A lone cysteine, set in a loop beside a group of helices, marked the binding site on the target, a DUF2200 domain-containing protein from Agarivorans. The sequence used may represent one domain of that protein.

Target sequence: MKSTQEQDDQIANMVFSKIYPLYLTKVEKKARTSNELNQVISWLTGYSEAVLQKHINGSATFEAFFADATINPNAKLITGKICGYKVEEIDNPITQQVRYLDKLVDELAKGHELKKILRSA

The starting design was an 86-residue minibinder: KKKKKKKELIIILIILLIIFLILLKKAKNEKELDKIQDIAFFITRYLYIMYGDDDDESELIRQFYDILFFIAKIEKKKVKKKKKKQ

Backbone model:
């Protein structure tokens, strides 16, 4: 089932720094580290460690968070289901980018090799 | 172990559904409805991250939120009609 406009707006308006601790908790329960999580986020967004830390401690919504990002051109290689959606079929750009991140975090938690998570062409 | 985790998720979702239906029915204005929806949405994000390990669990969580979303829409229409009568 595809998301509605209102659901896309809800995702876009979520504050990144409120969700990041949930991602961190998920991956740490599976013996992954904050360093690995941050590498995944930096790969997706093009953010330096310093810029990422500002967002982790800041108040940017996902809309603002992704608006300033340079999305990795290999993000289109991220496919499959997360949260009931096929990531490659999502039309709304912000929703898709959030679901890209959800998918990559899920792969970290499942024990996938970081080199395979960080898609290369 | 997967069946036990899925059963726990179903029970959690049923309890949350009942709680949120009561909250949505008691809401007096659009502000209260919006706050209830924001809380429900954050909880669905938490459940996706913590419990959404496979397609079946993720589908249950999505259906849970879609139900609440539709009911909230209905309640918002009722609140708008009451406001116009004043």
């Amino acid at each position: 089932m595809k998301s509605t406009q209102e659901q896309d707006d809800q995702i876009a308006n979520m504050v990144f720094s409120k969700i990041y601790p949930l991602y961190l908790t998920k991956v740490e329960k599976k013996a992954r580290t904050s360093n690995e999580l941050n590498q995944v986020i930096s790969w997706l967004t093009g953010y330096s460690e310093a810029v990422l830390q500002k967002h982790i401690n800041g108040s940017a919504t996902f809309e603002a968070f992704f608006a300033d990002a340079t999305i990795n051109p290999n993000a289109k290689l991220i496919t499959g289901k997360i949260c009931g959606y096929k990531v490659e079929e999502i039309d709304n750009p912000i929703t898709q980018q959030v679901r890209y991140l959800d998918k990559l975090v899920d792969e970290l938690a499942k024990g996938h090799e970081l080199k395979k998570i960080l898609r290369s062409a | 172990k997967k069946k036990k985790k899925k059963k726990e998720l179903i029970i959690i979702l049923i309890i949350l559904l009942i709680i949120f239906l009561i909250l949505l029915k008691k809401a007096k204005n659009e502000k209260e409805l919006d706050k209830i929806q924001d809380i429900a949405f954050f909880i669905t994000r938490y459940l996706y991250i913590m419990y959404g390990d496979d397609d079946d669990e993720s589908e249950l969580i999505r259906q849970f939120y879609d139900i609440l979303f539709f009911i909230a829409k209905i309640e918002k229409k009722k609140v708008k009609k009451k406001k116009k009568k004043q």

All structures and binding effects described here were computed, and none was measured experimentally.

The binder met the target mainly through its second and third helices. Helix 2 lay against the target's Met14, Ile19, Leu22 and Tyr23, while helix 3 reached Glu6, Gln7 and Gln10. Both touched the cysteine, Cys83. Each variant was built on and compared with the current lead, meaning the best design so far, which at first was the starting design.

## Variant 1: position 42

The first edit put tyrosine in place of the binder's Phe42, which rested on target Ile19 and Leu22. It was predicted to be neutral and was not kept. The tyrosine left Leu22, lay against target Met14, Lys18 and Ile19, and hydrogen-bonded to the backbone of Val15. The gains and the loss may have balanced.

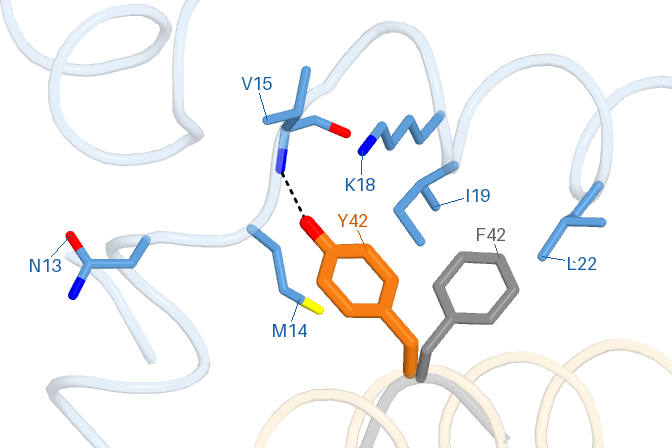
Tyrosine (orange) in place of Phe42 (gray), with target residues including Met14, Val15, Lys18, Ile19 and Leu22 in blue. Only one of the repeated predictions is pictured each time, with dashes for its possible hydrogen bonds; the text goes by what most predictions agree on, which may be fewer bonds.

## Variant 2: positions 41 and 69

Isoleucine in place of Phe41 came with leucine in place of Phe69. The first ring had covered target Gln10, Ile11 and Met14, and the second Glu6 and Gln7. Together the edits were predicted to be neutral, leaving the current lead unchanged. Ile41 retained only target Gln10, Leu69 just grazed Glu6, and binder Asp66 lost its hydrogen bond to Gln7. The lost contacts may have contributed little.

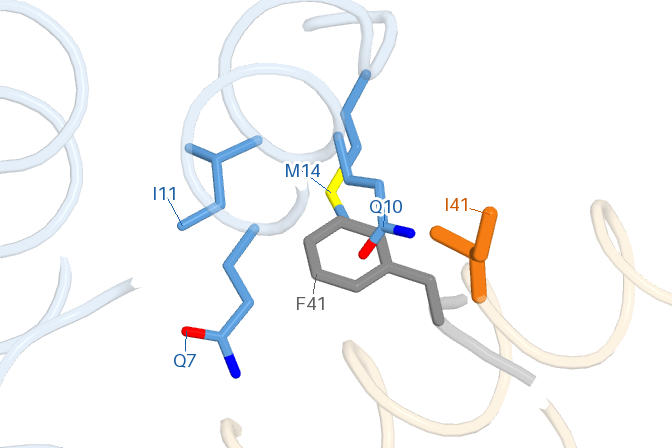
Isoleucine in place of Phe41, with target Gln7, Gln10, Ile11 and Met14.

## Variant 3: position 66

Tyrosine went in place of Asp66, a hydrogen-bond partner of target Gln7. The predicted effect was neutral, so aspartate stayed. Tyr66 leaned on target Met1 and hydrogen-bonded to Tyr85, which lost its contact with binder Arg62. This looked like an even trade.

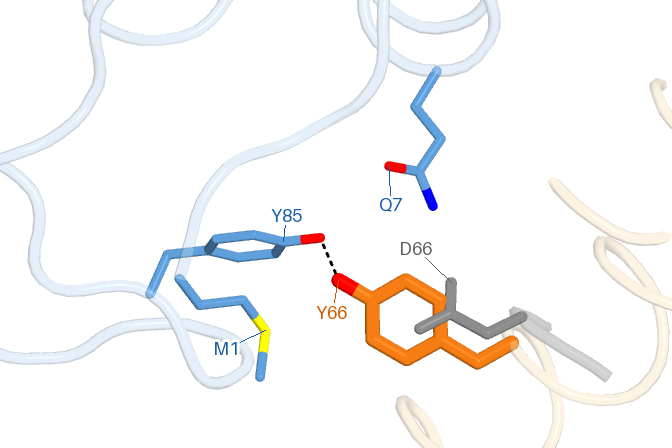
Tyrosine in place of Asp66, with target Met1, Gln7 and Tyr85.

## Variant 4: position 38

This variant had leucine in place of Asp38, which only brushed target Gln10. The edit was predicted to be neutral and was dropped. Leucine made the same marginal contact, so its hydrophobic side chain probably found little to bury itself against.

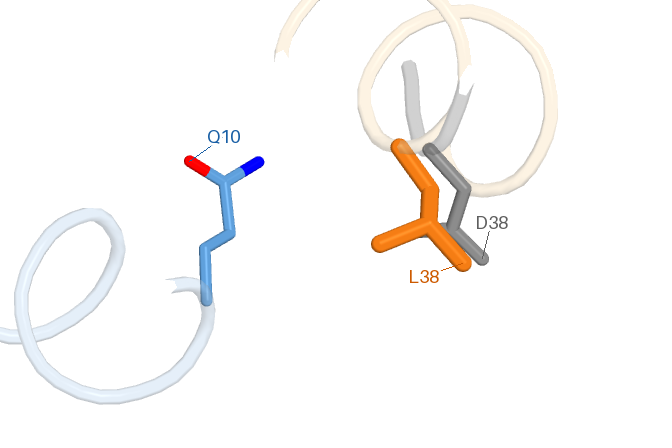
Leucine in place of Asp38, near target Gln10.

## Variant 5: positions 38 and 58

Asparagine in place of Asp38 was paired with alanine in place of Ser58. The aspartate had skimmed target Gln10, and the serine had sat against Cys83. The pair was computed to be favorable and became the current lead.

Both new residues kept the old contacts, which therefore did not explain the gain. Alanine favors helices and may suit a fairly nonpolar cysteine better than serine does, but neither edit was tested alone, so neither could take the credit.

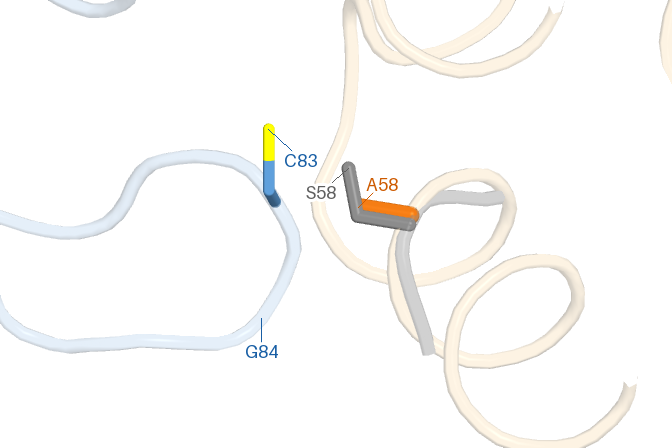
Alanine in place of Ser58, with target Cys83 and Gly84.

## Variant 6: position 48

Glutamine was put in place of Tyr48, whose ring lay on target Cys83. The edit was predicted to be strongly beneficial and was carried forward. Gln48 preserved the cysteine contact and added a hydrogen bond to target Arg99, although binder Phe69 drew away from Gln7. A glutamine's amide oxygen is a good acceptor for arginine, and the slimmer, more flexible side chain probably reached a position that tyrosine could not.

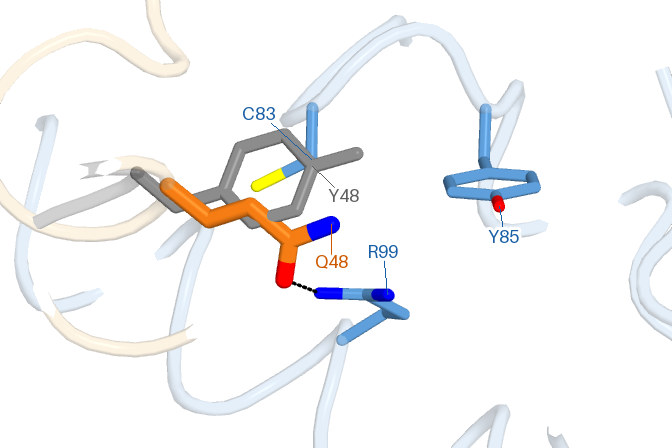
Glutamine in place of Tyr48, with target Cys83, Tyr85 and Arg99.

## Variant 7: position 37

Next came leucine in place of Gln37, which scarcely reached target Gln10. Computed to be favorable, this variant took over as the current lead. Leu37 itself had no lasting contact with the target. Elsewhere, binder Tyr65 gained a hydrogen bond to the backbone of target Gln7, binder Phe69 settled onto Gln7 and Gln10, and binder Phe42 lost a contact with Lys18. The benefit was probably indirect, perhaps through the way the binder's helices sat together.

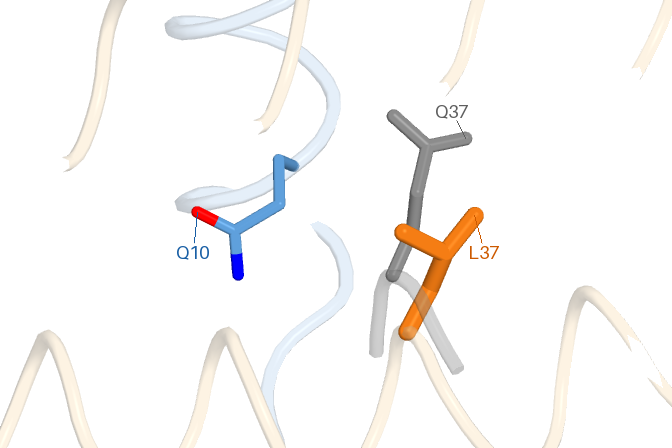
Leucine in place of Gln37, with target Gln10.

## Variant 8: position 45

Phenylalanine went in place of Arg45. The arginine lay along target Met14 and Ile19, hydrogen-bonded to Tyr23 and formed a salt bridge with Asp102, while sitting near the like charge of Arg99. The edit was predicted to be strongly deleterious and was discarded.

The ring touched the target's Met14, Ile19, Phe62, Val98 and Arg99 but could make neither polar bond. Among other shifts, binder Phe41 gained contacts and binder Asp53 lost its salt bridge to target Lys110. Extra packing apparently could not make up for leaving Tyr23 and Asp102 without their partner.

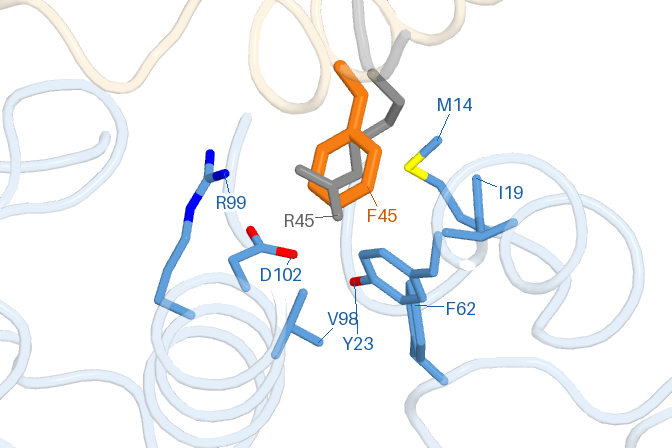
Phenylalanine in place of Arg45, with target Met14, Ile19, Tyr23, Phe62, Val98, Arg99 and Asp102.

## Variant 9: position 66

Asparagine in place of Asp66 removed the charge from a side chain hydrogen-bonded to target Gln7. The change was predicted to be neutral and was not adopted. Asn66 kept that bond, suggesting that it did not require a charge, while binder Tyr65 lost its bond to the Gln7 backbone.

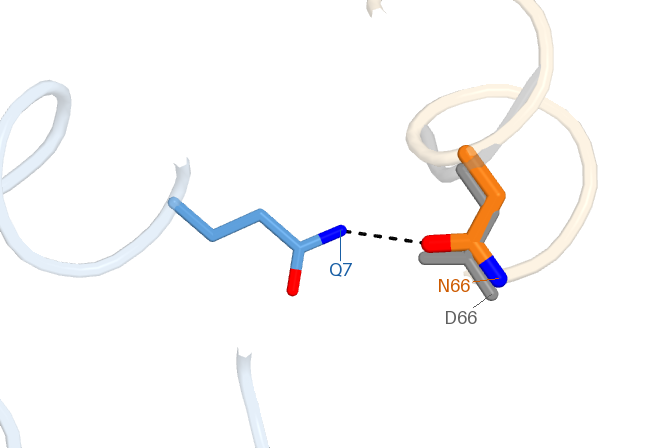
Asparagine in place of Asp66, beside target Gln7.

## Variant 10: position 58

Leucine was tried in place of Ala58, whose methyl group met target Cys83. This was computed to be highly unfavorable, and alanine remained. Leu58 still touched the cysteine, but contacts changed across the interface. Binder Phe41 and Phe42 gained contact with target Met14, while binder Arg45, Met50 and Asp53 lost packing against target Ile19, Thr25 and Lys110, respectively. The likely cause was a side chain too large for the space, forcing the binder to sit differently.

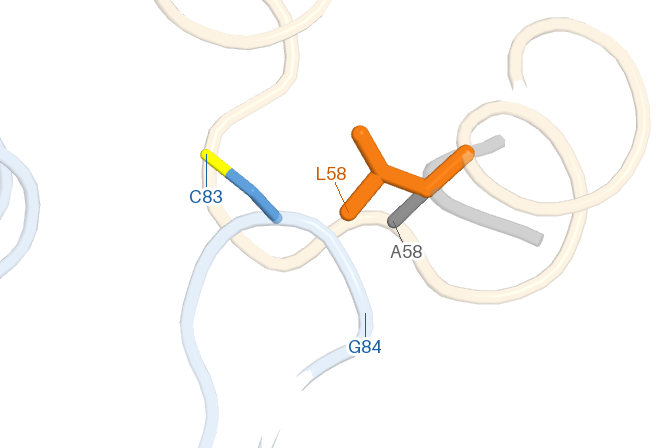
Leucine in place of Ala58, with target Cys83 and Gly84.

## Variant 11: position 80

Arginine went in place of Lys80, which had no persistent target contact. The prediction was neutral, and the current lead stood. Arginine found no partner either, as might be expected of a charge-preserving edit away from the interface.

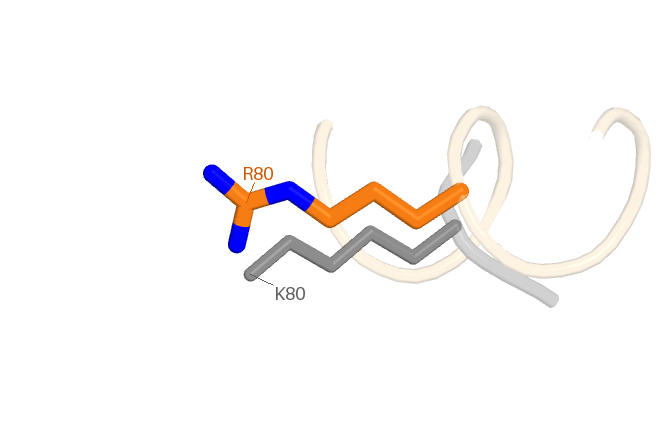
Arginine in place of Lys80, with no target residue near enough to be drawn.

## Variant 12: positions 41 and 45

Serine in place of Phe41 was combined with phenylalanine in place of Arg45. In the current lead, Phe41 touched only target Gln10, while Arg45 lay on Met14 and Ile19 and bonded to Tyr23 and Asp102. The combination was predicted to be deleterious and was set aside.

Ser41 stayed against target Gln10 and hydrogen-bonded to it, as did binder Asn38. Phe45 met the target's Met14, Ile19, Phe62 and Val98, but the arginine's polar bonds were gone, along with the salt bridge from binder Asp53 to Lys110. The setback was smaller than with Phe45 alone, so the new bonds to Gln10 may have offered partial compensation.

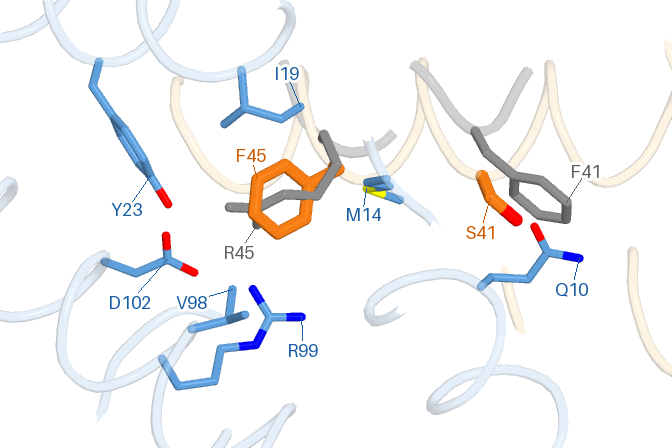
Phenylalanine in place of Arg45 and serine in place of Phe41, with target residues including Gln10, Met14, Tyr23 and Asp102.

## Variant 13: position 41

Histidine in place of Phe41 changed the ring that rested on target Gln10. It was computed to be unfavorable, so phenylalanine was retained. His41 reached target Gln10, Ile11 and Met14, and binder Phe42 also gained Met14, but binder Tyr65 lost its bond to the Gln7 backbone. That bond had also vanished in a neutral variant, so a likelier reason was the cost of holding a polar ring against nonpolar side chains.

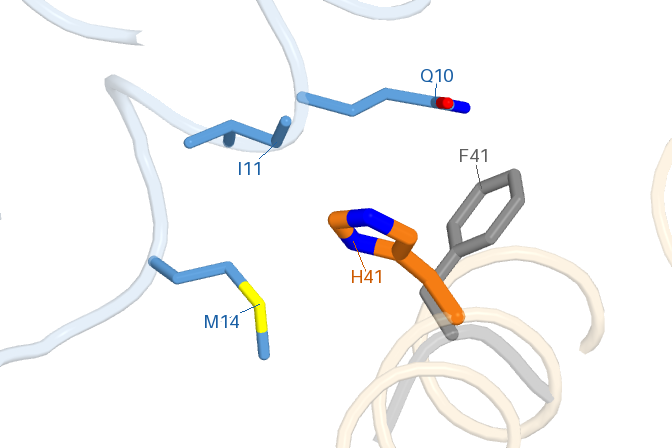
Histidine in place of Phe41, with target Gln10, Ile11 and Met14.

## Variant 14: position 73

This variant carried arginine in place of Lys73, a residue with no stable partner on the target. It was predicted to be neutral and was not kept. Arg73 did form a salt bridge with target Glu6, but such pairs often add little where water competes for both charges, which may have applied here.

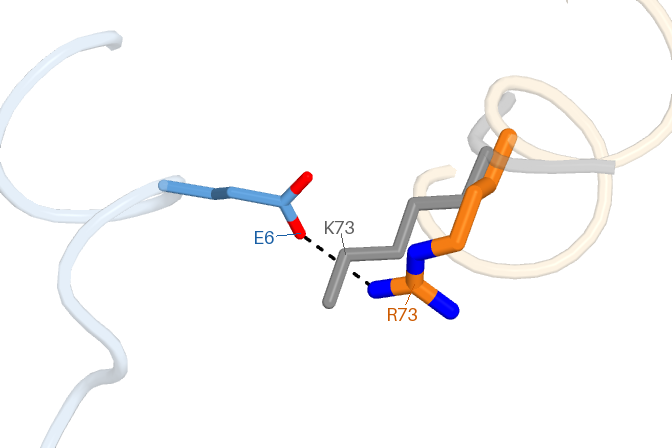
Arginine in place of Lys73, with target Glu6.

## Variant 15: positions 63 and 73

Lysine in place of Gln63 accompanied arginine in place of Lys73. Neither original residue touched the target consistently. The pair was predicted to be neutral and left the current lead as it was. Arg73 again paired with target Glu6, while Lys63 found no partner and seemed to add nothing.

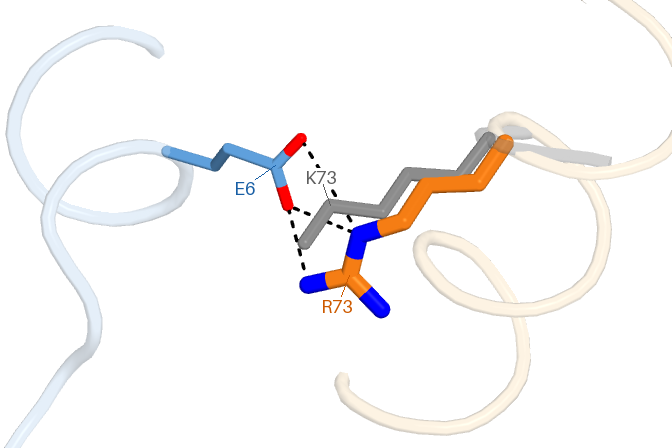
Arginine in place of Lys73 in the paired variant, with target Glu6.

## Variant 16: position 42

Methionine went in place of Phe42, which lay on target Ile19 and Leu22. Predicted to be neutral, the edit was not carried forward. Like tyrosine before it, methionine contacted target Met14, Lys18 and Ile19, and binder Tyr65 lost its bond to the Gln7 backbone. This patch seemed to accept large, mostly nonpolar side chains in more than one arrangement.

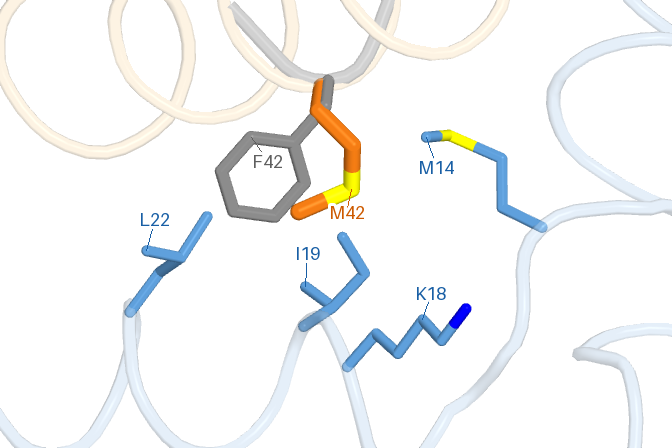
Methionine in place of Phe42, with target Met14, Lys18, Ile19 and Leu22.

## Variant 17: positions 49 and 66

Valine in place of Ile49 came with asparagine in place of Asp66. Ile49 nestled against target Leu22, Tyr23 and Lys26, with its backbone hydrogen-bonded to Lys26, and Asp66 bonded to target Gln7. The outcome was predicted to be neutral, and neither edit was kept. All of those contacts survived, which probably explained the lack of change.

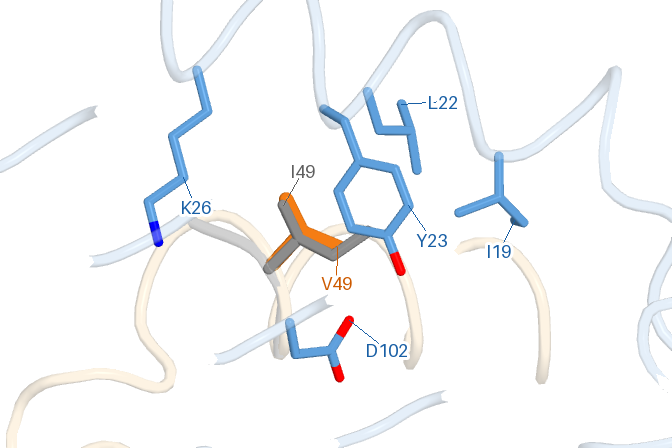
Valine in place of Ile49, with target residues including Leu22, Tyr23 and Lys26.

## The resulting design

The best design overall was variant 7, with leucine in place of Gln37, asparagine in place of Asp38, glutamine in place of Tyr48 and alanine in place of Ser58. It was computed to be far more favorable than the start, and its interface was predicted with confidence.

Final sequence: KKKKKKKELIIILIILLIIFLILLKKAKNEKELDKILNIAFFITRYLQIMYGDDDDEAELIRQFYDILFFIAKIEKKKVKKKKKKQ

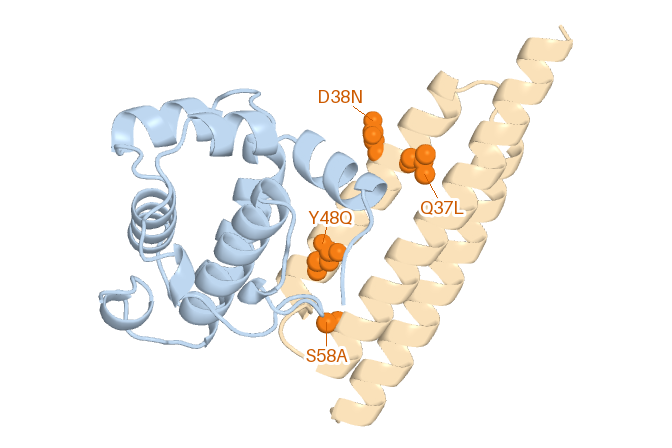
The whole final complex, with the target in pale blue, the binder in pale orange and the side chains that differ from the start as orange spheres.

The predictions favored a binder with well-matched polar groups on helix 2: arginine at position 45 for target Tyr23 and Asp102, and glutamine at 48 to lie on Cys83 and bond to Arg99. They also favored a small residue at 58 against Cys83, with alanine arriving alongside asparagine at 38, and leucine at 37, which appeared to act indirectly.

Around these, largely nonpolar side chains at binder positions 42, 46, 49 and 50 covered the target surface around Leu22, with some latitude at 42 and 49. Aromatic residues at 41, 65 and 69 met the target helix bearing Gln7 and Gln10, binder Asp53 paired with Lys110, and position 66 tolerated several hydrogen-bonding side chains. The choices to avoid, by these predictions, were phenylalanine at 45, a residue as bulky as leucine at 58, and histidine at 41, while the basic side chains tried at 63, 73 and 80 brought no predicted gain.